The starting design is a nanobody modelled against a plasmid stabilization protein from Planctomycetia. Its CDR2 loop lies against the target's helices, while CDR3 reaches both a helix and a short strand near the N terminus.

Target sequence: MKPTTLHEDAEAELCQALEYYAGQRPGLDGEFRREFEEALKRIRENPLTYAVEDDDGVRYCPLRRFPYTLVYVDLNDCVWVAAMAHQHRRPRYWAIRRPSV

Starting nanobody: QVQLVESGGGSVQAGGSLRLSCVASGDTLSTYAVGWFRQAPGKEREGVAALSARIGMTYYADSVKGRFTVSLDNAKNTVYLQMNSLKPEDTALYYCAAAGPGRYPGLWEDDYDYWGQGTQVTVSA

Predicted complex (target, then binder):
Amino acid sequence: MKPTTLHEDAEAELCQALEYYAGQRPGLDGEFRREFEEALKRIRENPLTYAVEDDDGVRYCPLRRFPYTLVYVDLNDCVWVAAMAHQHRRPRYWAIRRPSV
Amino acid sequence: QVQLVESGGGSVQAGGSLRLSCVASGDTLSTYAVGWFRQAPGKEREGVAALSARIGMTYYADSVKGRFTVSLDNAKNTVYLQMNSLKPEDTALYYCAAAGPGRYPGLWEDDYDYWGQGTQVTVSA
């Protein structure tokens, strides 16, 4: 099973989401984290689960209970997560992001 | 490439404490995801705790939350696992593991590239 790798801005978005939910209700950040991890597991086990929506190989894995989507690409050596995108962000705001060398 | 060497294992009575250390050489751990895993006899290896200093996240298996603490000392290039309130079911061979930048500090062993040899922890009833 190939590893998952997050863009540094996707990591920042994940951390911001966790901080936000920790401030809303005790334990809510844990619920968000579990859904994020379940989504990561789904795309690790079968990267083709979600169809390519655009012409650039990008796929979208939405969370169930939270208004976030994992934006990812299935690369040869890893599943690369470009964004942890909140549904209210501008479409394709992550599009400039590139995998590390 | 990074090499990892664990130490600090041993035997302790239930309710006791131990502190495991994992010294890294060959590269600095500050940009790595670092994790502790354990394997009890006859069981699959499971994730215990992980951290990434770069993004300020720590992560714990439910079975150890509130009892174990993972930390990193950048100056010594050493990651620690402080284990308090130990139980017989914590008995296992404990491994330190590291993964390069961008890896989520989760408890999935497949995401970790570098592994130590392990240190034995035995907790008596």
């Amino acid at each position: 099973m190939k590893p998952t790798t997050l863009h540094e801005d996707a990591e920042a978005e994940l951390c911001q989401a966790l901080e936000y939910y920790a401030g809303q209700r005790p334990g809510l950040d844990g619920e968000f984290r579990r859904e994020f991890e379940e989504a990561l597991k789904r795309i690790r086990e079968n990267p083709l689960t979600y169809a390519v929506e655009d012409d650039d190989g990008v796929r979208y894995c939405p969370l169930r209970r939270f208004p976030y989507t994992l934006v990812y690409v299935d690369l040869n050596d890893c599943v690369w997560v470009a964004a942890m995108a909140h549904q209210h962000r501008r479409p394709r705001y992550w599009a400039i992001r590139r995998p590390s060398v | 490439q990074v090499q990892l060497v664990e130490s600090g294992g041993g035997s302790v009575q239930a309710g006791g404490s131990l502190r495991l250390s994992c010294v890294a050489s060959g590269d600095t751990l500050s940009t790595y995801a670092v994790g502790w895993f354990r394997q009890a006899p006859g069981k699959e290896r499971e994730g215990v705790a992980a951290l990434s200093a770069r993004i300020g996240m720590t992560y714990y298996a439910d079975s150890v939350k509130g009892r174990f603490t993972v930390s990193l000392d950048n100056a010594k290039n050493t990651v620690y696992l402080q284990m308090n309130s130990l139980k017989p079911e914590d008995t296992a061979l404990y491994y330190c593991a590291a993964a390069g930048p961008g890896r989520y500090p989760g408890l999935w062993e497949d995401d970790y590239d570098y592994w130590g040899q392990g240190t034995q922890v035995t907790v008596s009833a």

Every structure and binding effect here is computed, not measured. Numbering runs sequentially along each chain, and edits are always to the binder.

In CDR2, Arg54 forms a salt bridge with target Glu11, and Tyr59 hydrogen-bonds to target Glu37. In CDR3, Gly102 pairs its backbone with target Leu6, and Tyr104 nestles among target Leu14, Phe36, Glu37 and Leu40. This design is the current lead until a variant beats it.

Q: CDR3's Trp108 rests against target Glu37, Leu40 and Arg44. What does tryptophan 108 to arginine do?

A: It brings a predicted gain and is carried forward. The arginine touches target Met1 but sits near the like-charged Arg44. The benefit may come instead from binder Tyr104, which now pairs its backbone with target Thr4.

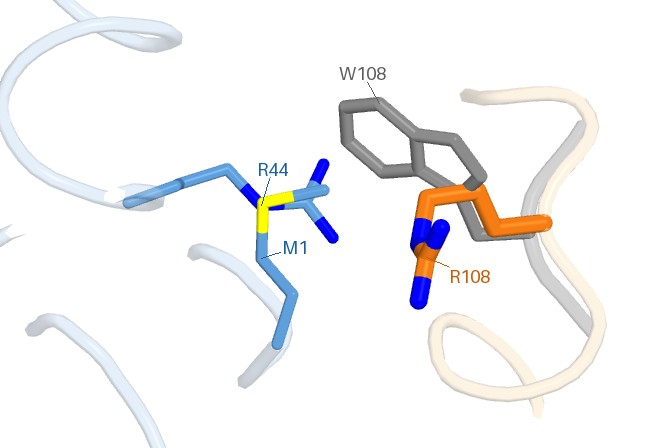
Tryptophan 108 to arginine near target Met1 and Arg44, with the old side chain gray (overlaid on the new pose), the new one orange and target residues blue. Dashes in these pictures mark polar contacts in a single prediction; some don't hold up in repeat predictions, and the text doesn't count them.

Q: Gly102 makes that backbone hydrogen bond to target Leu6. How does glycine 102 to serine fare?

A: The predicted loss is large, and the model cannot place the binder reliably. The contacts don't reveal why.

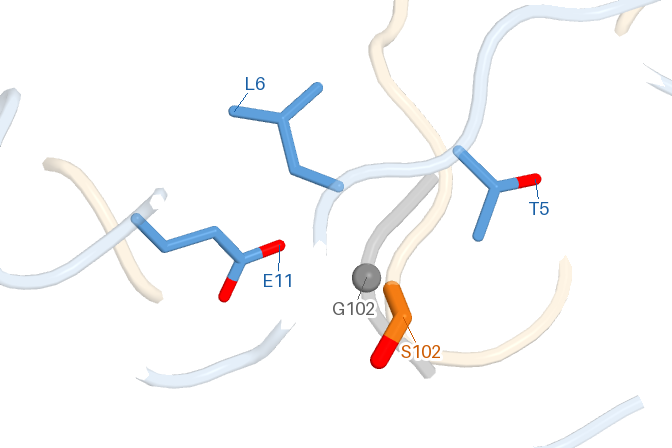
Glycine 102 to serine, beside target Thr5, Leu6 and Glu11.

Q: Tyr104 touches target Thr4, Leu6, Phe36 and Leu40 and hydrogen-bonds to Glu37. What about tyrosine 104 to isoleucine?

A: This variant badly underperforms in silico, with no trustworthy pose. Isoleucine has neither the ring nor the hydroxyl, so it probably cannot serve both the hydrophobic patch and the acid.

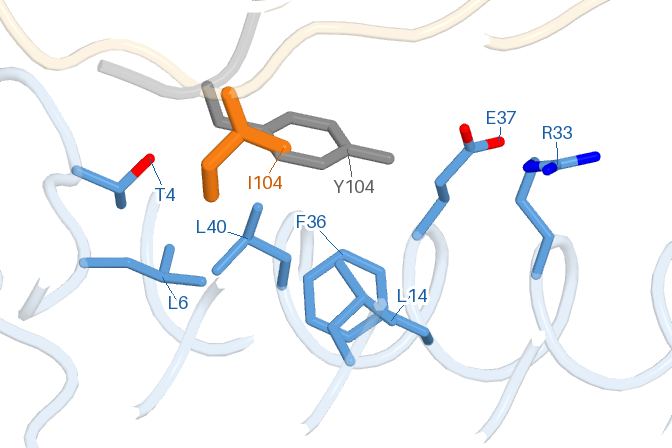
Tyrosine 104 to isoleucine, with target Leu6, Phe36, Glu37 and Leu40.

Q: Arg108 lies against target Met1 and close to Arg44. What follows from reversing its charge, arginine 108 to glutamate?

A: The variant outperforms the current lead in silico and replaces it. Glu108 holds no lasting contact with the target, so relief of charge repulsion is the likely reason.

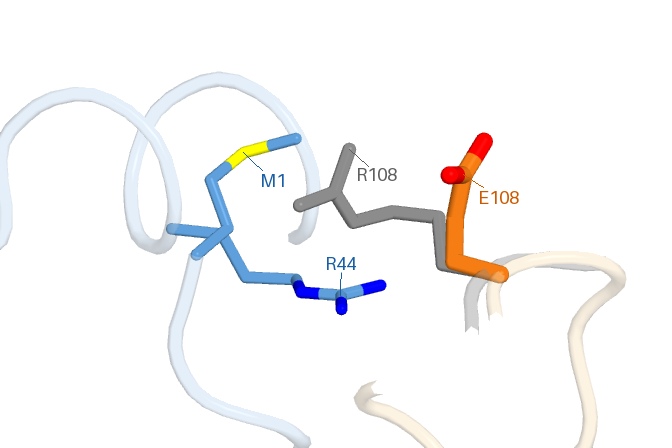
Arginine 108 to glutamate, near target Met1 and Arg44.

Q: Pro105 in CDR3 has no regular partner on the target. What happens with proline 105 to phenylalanine?

A: A large predicted loss results. The ring reaches target Arg33, but hydrogen bonds from binder Tyr59 to target Glu37 and binder Arg103 to target Thr5 disappear. The bulkier residue may shift its neighbours.

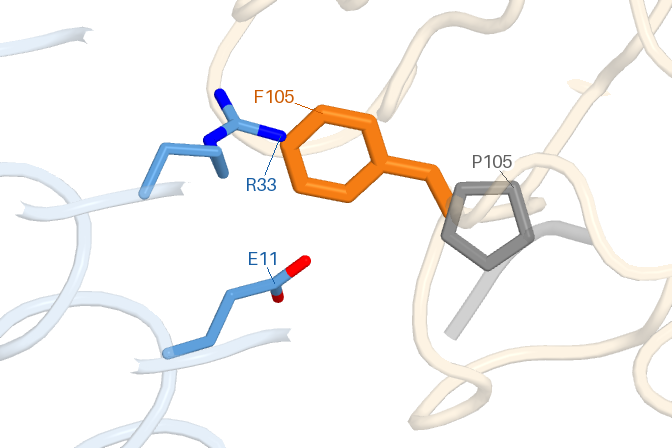
Proline 105 to phenylalanine, with target Glu11 and Arg33.

Q: Tyr59 bonds to target Glu37, and Gly102 to target Leu6. How do tyrosine 59 to serine and glycine 102 to isoleucine do together?

A: They underperform severely in silico, leaving the binder's placement uncertain. Serine is probably too short to reach the acid, but either edit could be responsible.

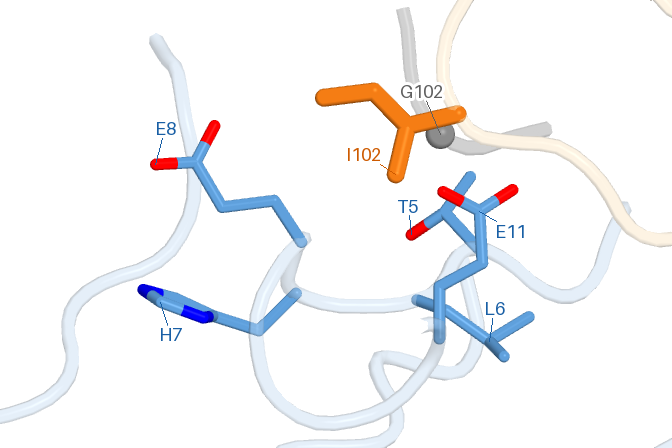
Glycine 102 to isoleucine, beside target Thr5 through Glu8, and Glu11.

Q: CDR2's Ile55 covers target Glu11, Leu14 and Cys15, while CDR3's Asp110 grazes target Met1 and Pro3. What of isoleucine 55 to leucine with aspartate 110 to glutamine?

A: The predicted loss is steep. Leu55 lets go of target Leu14, and Gln110 only brushes the surface. Binder Tyr104 also loses the target strand at Thr4 and Leu6, which may matter more.

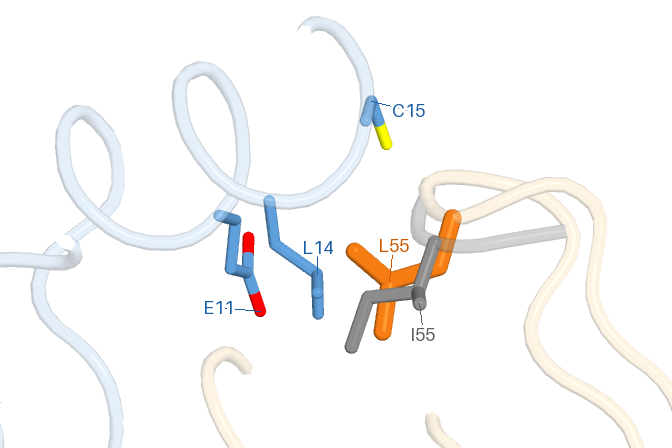
Isoleucine 55 to leucine, against target Glu11, Leu14 and Cys15.

Q: Gly102 meets target Leu6 through its backbone alone. What does glycine 102 to histidine change?

A: Predicted binding is about level, so the current lead stays. Histidine keeps the backbone bond, touches target Glu8 and hydrogen-bonds to Glu11. A side chain can evidently fit here, though its extra contacts bring no clear benefit.

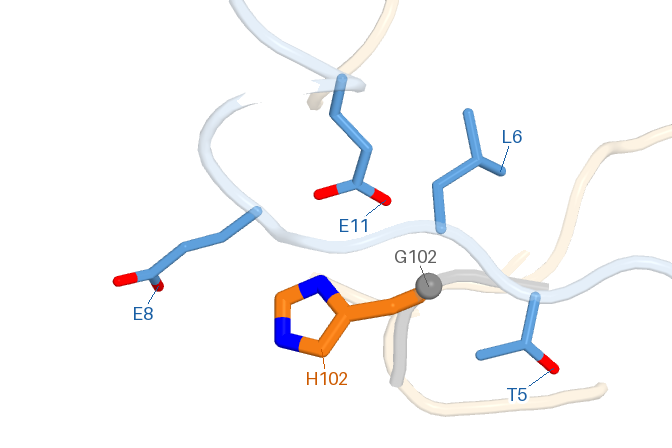
Glycine 102 to histidine, with target Thr5, Leu6, Glu8 and Glu11.

Q: CDR2's Thr58 skims target Arg33, Tyr104 fills the patch around target Phe36, and CDR3's Asp111 forms a salt bridge with target Arg44. What comes of threonine 58 to glycine, tyrosine 104 to lysine and aspartate 111 to tyrosine?

A: The trio gives a heavy predicted loss and no dependable pose. Putting a charge in a hydrophobic patch and removing a salt bridge could both hurt.

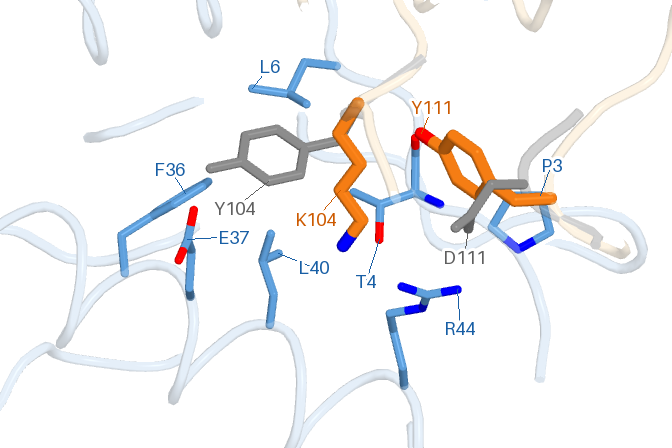
Tyrosine 104 to lysine and aspartate 111 to tyrosine, overlaid on the earlier pose near target Phe36, Glu37 and Arg44.

Q: Ile55 sits on the target helix around Leu14, while Val34 in CDR1 and Glu109 in CDR3 lack steady contacts. How do valine 34 to isoleucine, isoleucine 55 to glycine and glutamate 109 to proline perform?

A: They fall far behind in silico. Gly55 offers only a backbone bond to target Glu11, and the other two still make no contact. Lost helix packing or a proline-distorted loop could be the cause.

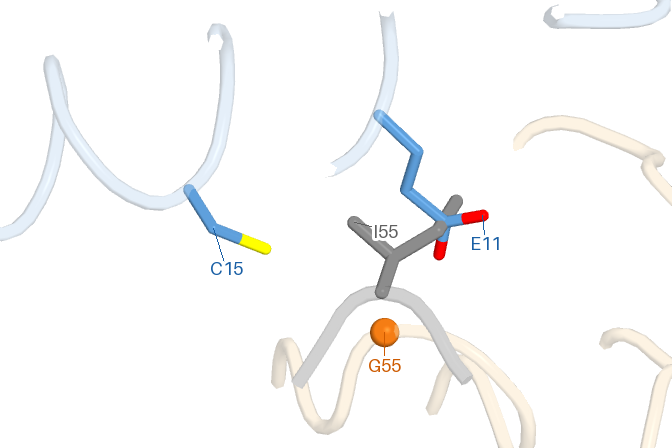
Isoleucine 55 to glycine near target Glu11 and Cys15, with the old binder overlaid on the new pose.

Q: Tyr104 lays its ring on target Phe36 and hydrogen-bonds to Glu37. What does tyrosine 104 to phenylalanine do?

A: The result is a large predicted loss, with no convincing placement. Only the hydroxyl is gone, which suggests that its hydrogen bonding is central.

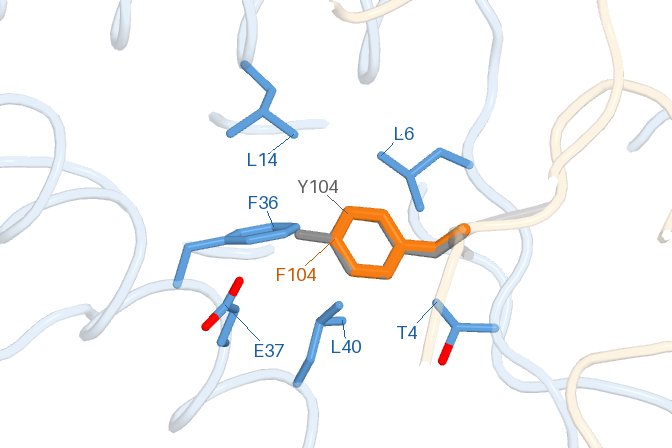
Tyrosine 104 to phenylalanine, among target Leu6, Phe36, Glu37 and Leu40.

Q: Ile55 contacts target Glu11, Leu14 and Cys15, CDR2's Met57 leans on target Arg33, and Asp110 grazes the target's N terminus. What about isoleucine 55 to leucine, methionine 57 to aspartate and aspartate 110 to tryptophan?

A: The combination underperforms in silico. Leu55 drops target Cys15, while Trp110 covers target Met1 through Pro3. Asp57 gains a salt bridge with target Arg33 but sits near Glu37, whose repulsion may offset it.

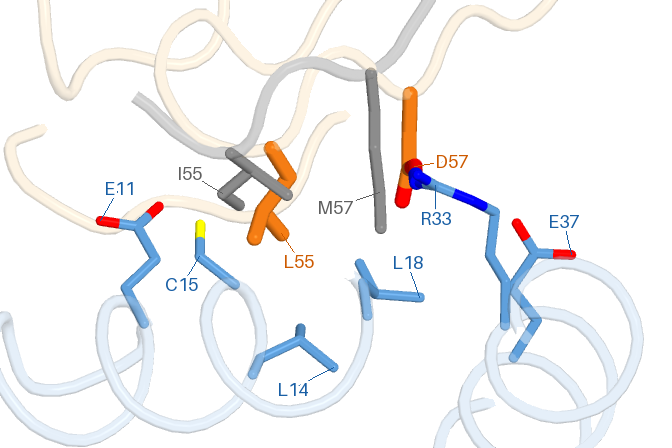
Isoleucine 55 to leucine and methionine 57 to aspartate, with target Glu11, Leu14, Arg33 and Glu37.

Q: Met57 touches target Arg33, while Gly102 and Tyr104 pair with the target strand. How do methionine 57 to leucine, glycine 102 to threonine and tyrosine 104 to tryptophan fare?

A: Together they produce a major predicted loss. Leu57 makes only faint contact, and Thr102 keeps its backbone bond. Trp104 shifts toward target Leu14 and Cys15, giving up the bonds to Thr4 and Glu37, a plausible though unisolated cause.

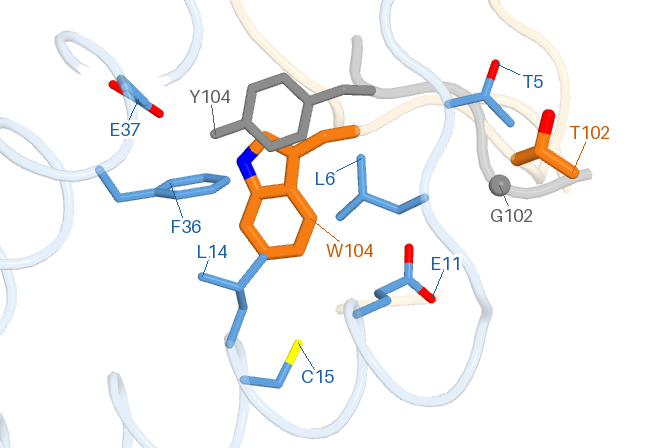
Tyrosine 104 to tryptophan and glycine 102 to threonine, with target Leu6, Leu14, Phe36 and Glu37.

Q: Ile55 lies across target Glu11, Leu14 and Cys15, Met57 meets target Arg33, and Pro105 is unengaged. What happens with isoleucine 55 to glutamine, methionine 57 to serine and proline 105 to phenylalanine?

A: A predicted gain makes this the current lead. All three new residues touch target Cys15, and Gln55 bonds to the backbone of target Glu8. Binder Ser52 and Arg54 add bonds to target Glu11 and Leu6, respectively. Phe105 did poorly alone, so the smaller Ser57 may make room for it.

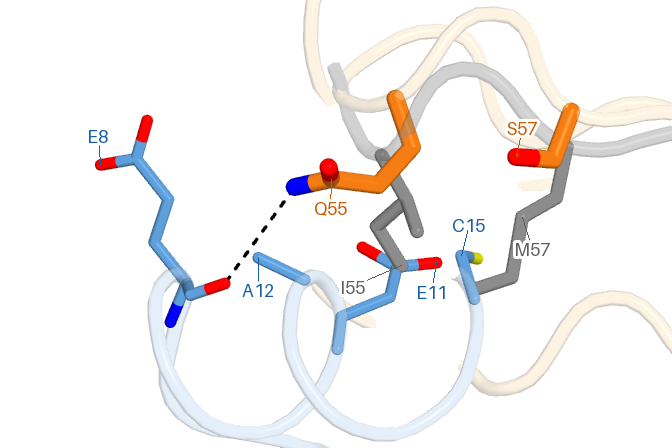
Isoleucine 55 to glutamine and methionine 57 to serine near target Glu8, Glu11, Ala12 and Cys15, with the old binder overlaid on the new pose.

Q: Tyr104 now packs against target Leu14 and Phe36 and bonds to both Arg33 and Glu37. What does tyrosine 104 to valine do?

A: It underperforms by a wide margin in silico. Valine touches target Leu6, Phe36 and Leu40 but makes neither hydrogen bond, again suggesting that hydrophobic contact alone is insufficient.

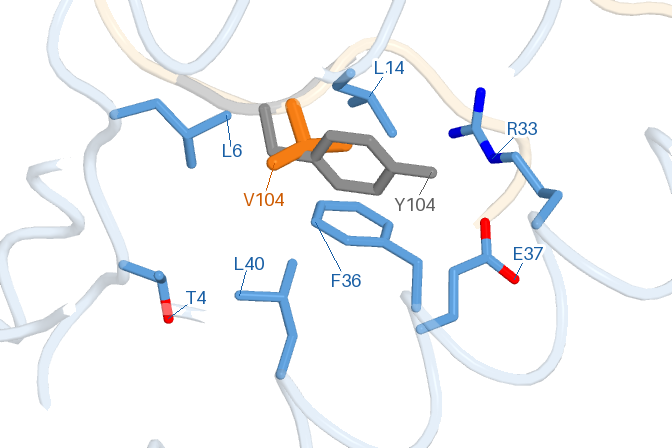
Tyrosine 104 to valine, with target Leu6, Arg33, Phe36 and Glu37.

Q: CDR2's Ala53 has no steady contact with the target. What about alanine 53 to glycine?

A: The prediction hardly moves, and the edit is not kept. Glycine makes no contact either, so the missing methyl probably matters little.

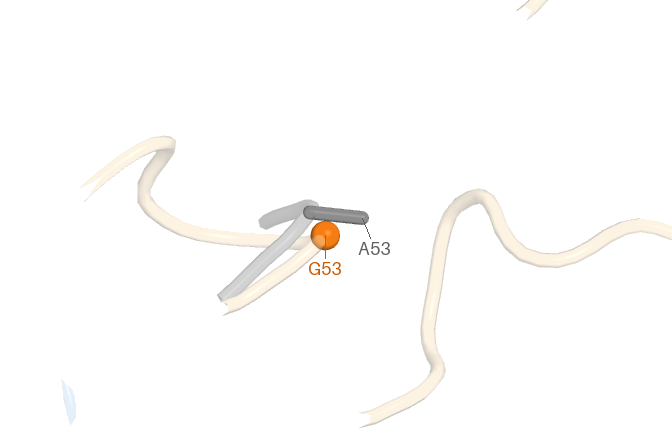
Alanine 53 to glycine, with no target residue near enough to draw.

Q: CDR3's Ala99 stays clear of the target, and Asp110 just brushes target Arg44. How do alanine 99 to glycine and aspartate 110 to phenylalanine perform?

A: The pair outperforms the current lead in silico and is kept. Phe110 packs against target Met1 and Arg44, and binder Tyr59 and Arg103 regain their bonds to target Glu37 and Thr5. The ring may add useful packing, though Gly99, still without contacts, could help the loop settle.

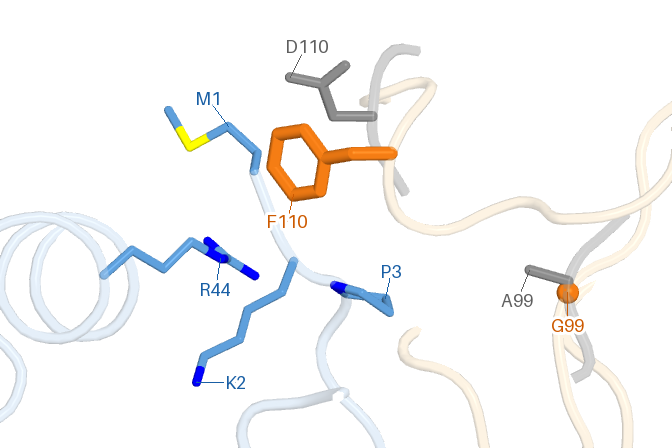
Aspartate 110 to phenylalanine and alanine 99 to glycine, with target Met1, Lys2, Pro3 and Arg44.

That variant is the best overall, with a confidently modelled interface and a large predicted gain over the start. It carries Gln55, Ser57, Gly99, Phe105, Glu108 and Phe110.

Final nanobody: QVQLVESGGGSVQAGGSLRLSCVASGDTLSTYAVGWFRQAPGKEREGVAALSARQGSTYYADSVKGRFTVSLDNAKNTVYLQMNSLKPEDTALYYCAAGGPGRYFGLEEFDYDYWGQGTQVTVSA

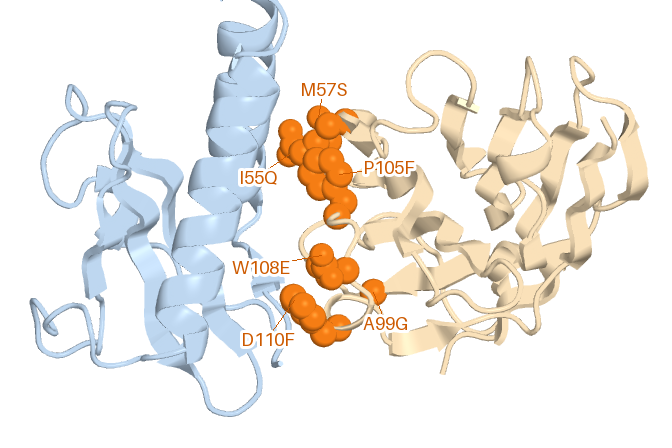
The final complex, with the target pale blue, the binder pale orange and side chains that differ from the start as orange spheres.

Above all, the predictions favor tyrosine at binder position 104, with its ring against target Leu6, Leu14 and Phe36 and its hydroxyl available to Arg33 and Glu37. Every variant replacing it falls far behind. They also favor backbone pairing from binder 102 and 104 to the target strand. Glycine or histidine suits 102, while variants with serine, isoleucine or threonine there do poorly.

In CDR2, the favored design presents Ser52 and Arg54 to target Glu11, and Tyr59 to target Glu37. Polar Gln55, small Ser57 and aromatic Phe105 gather around target Cys15 and are best treated as a set, since Phe105 alone is a predicted loss. Near target Arg44, the predictions favor glutamate over a positive charge at binder 108, and phenylalanine at 110 alongside Gly99.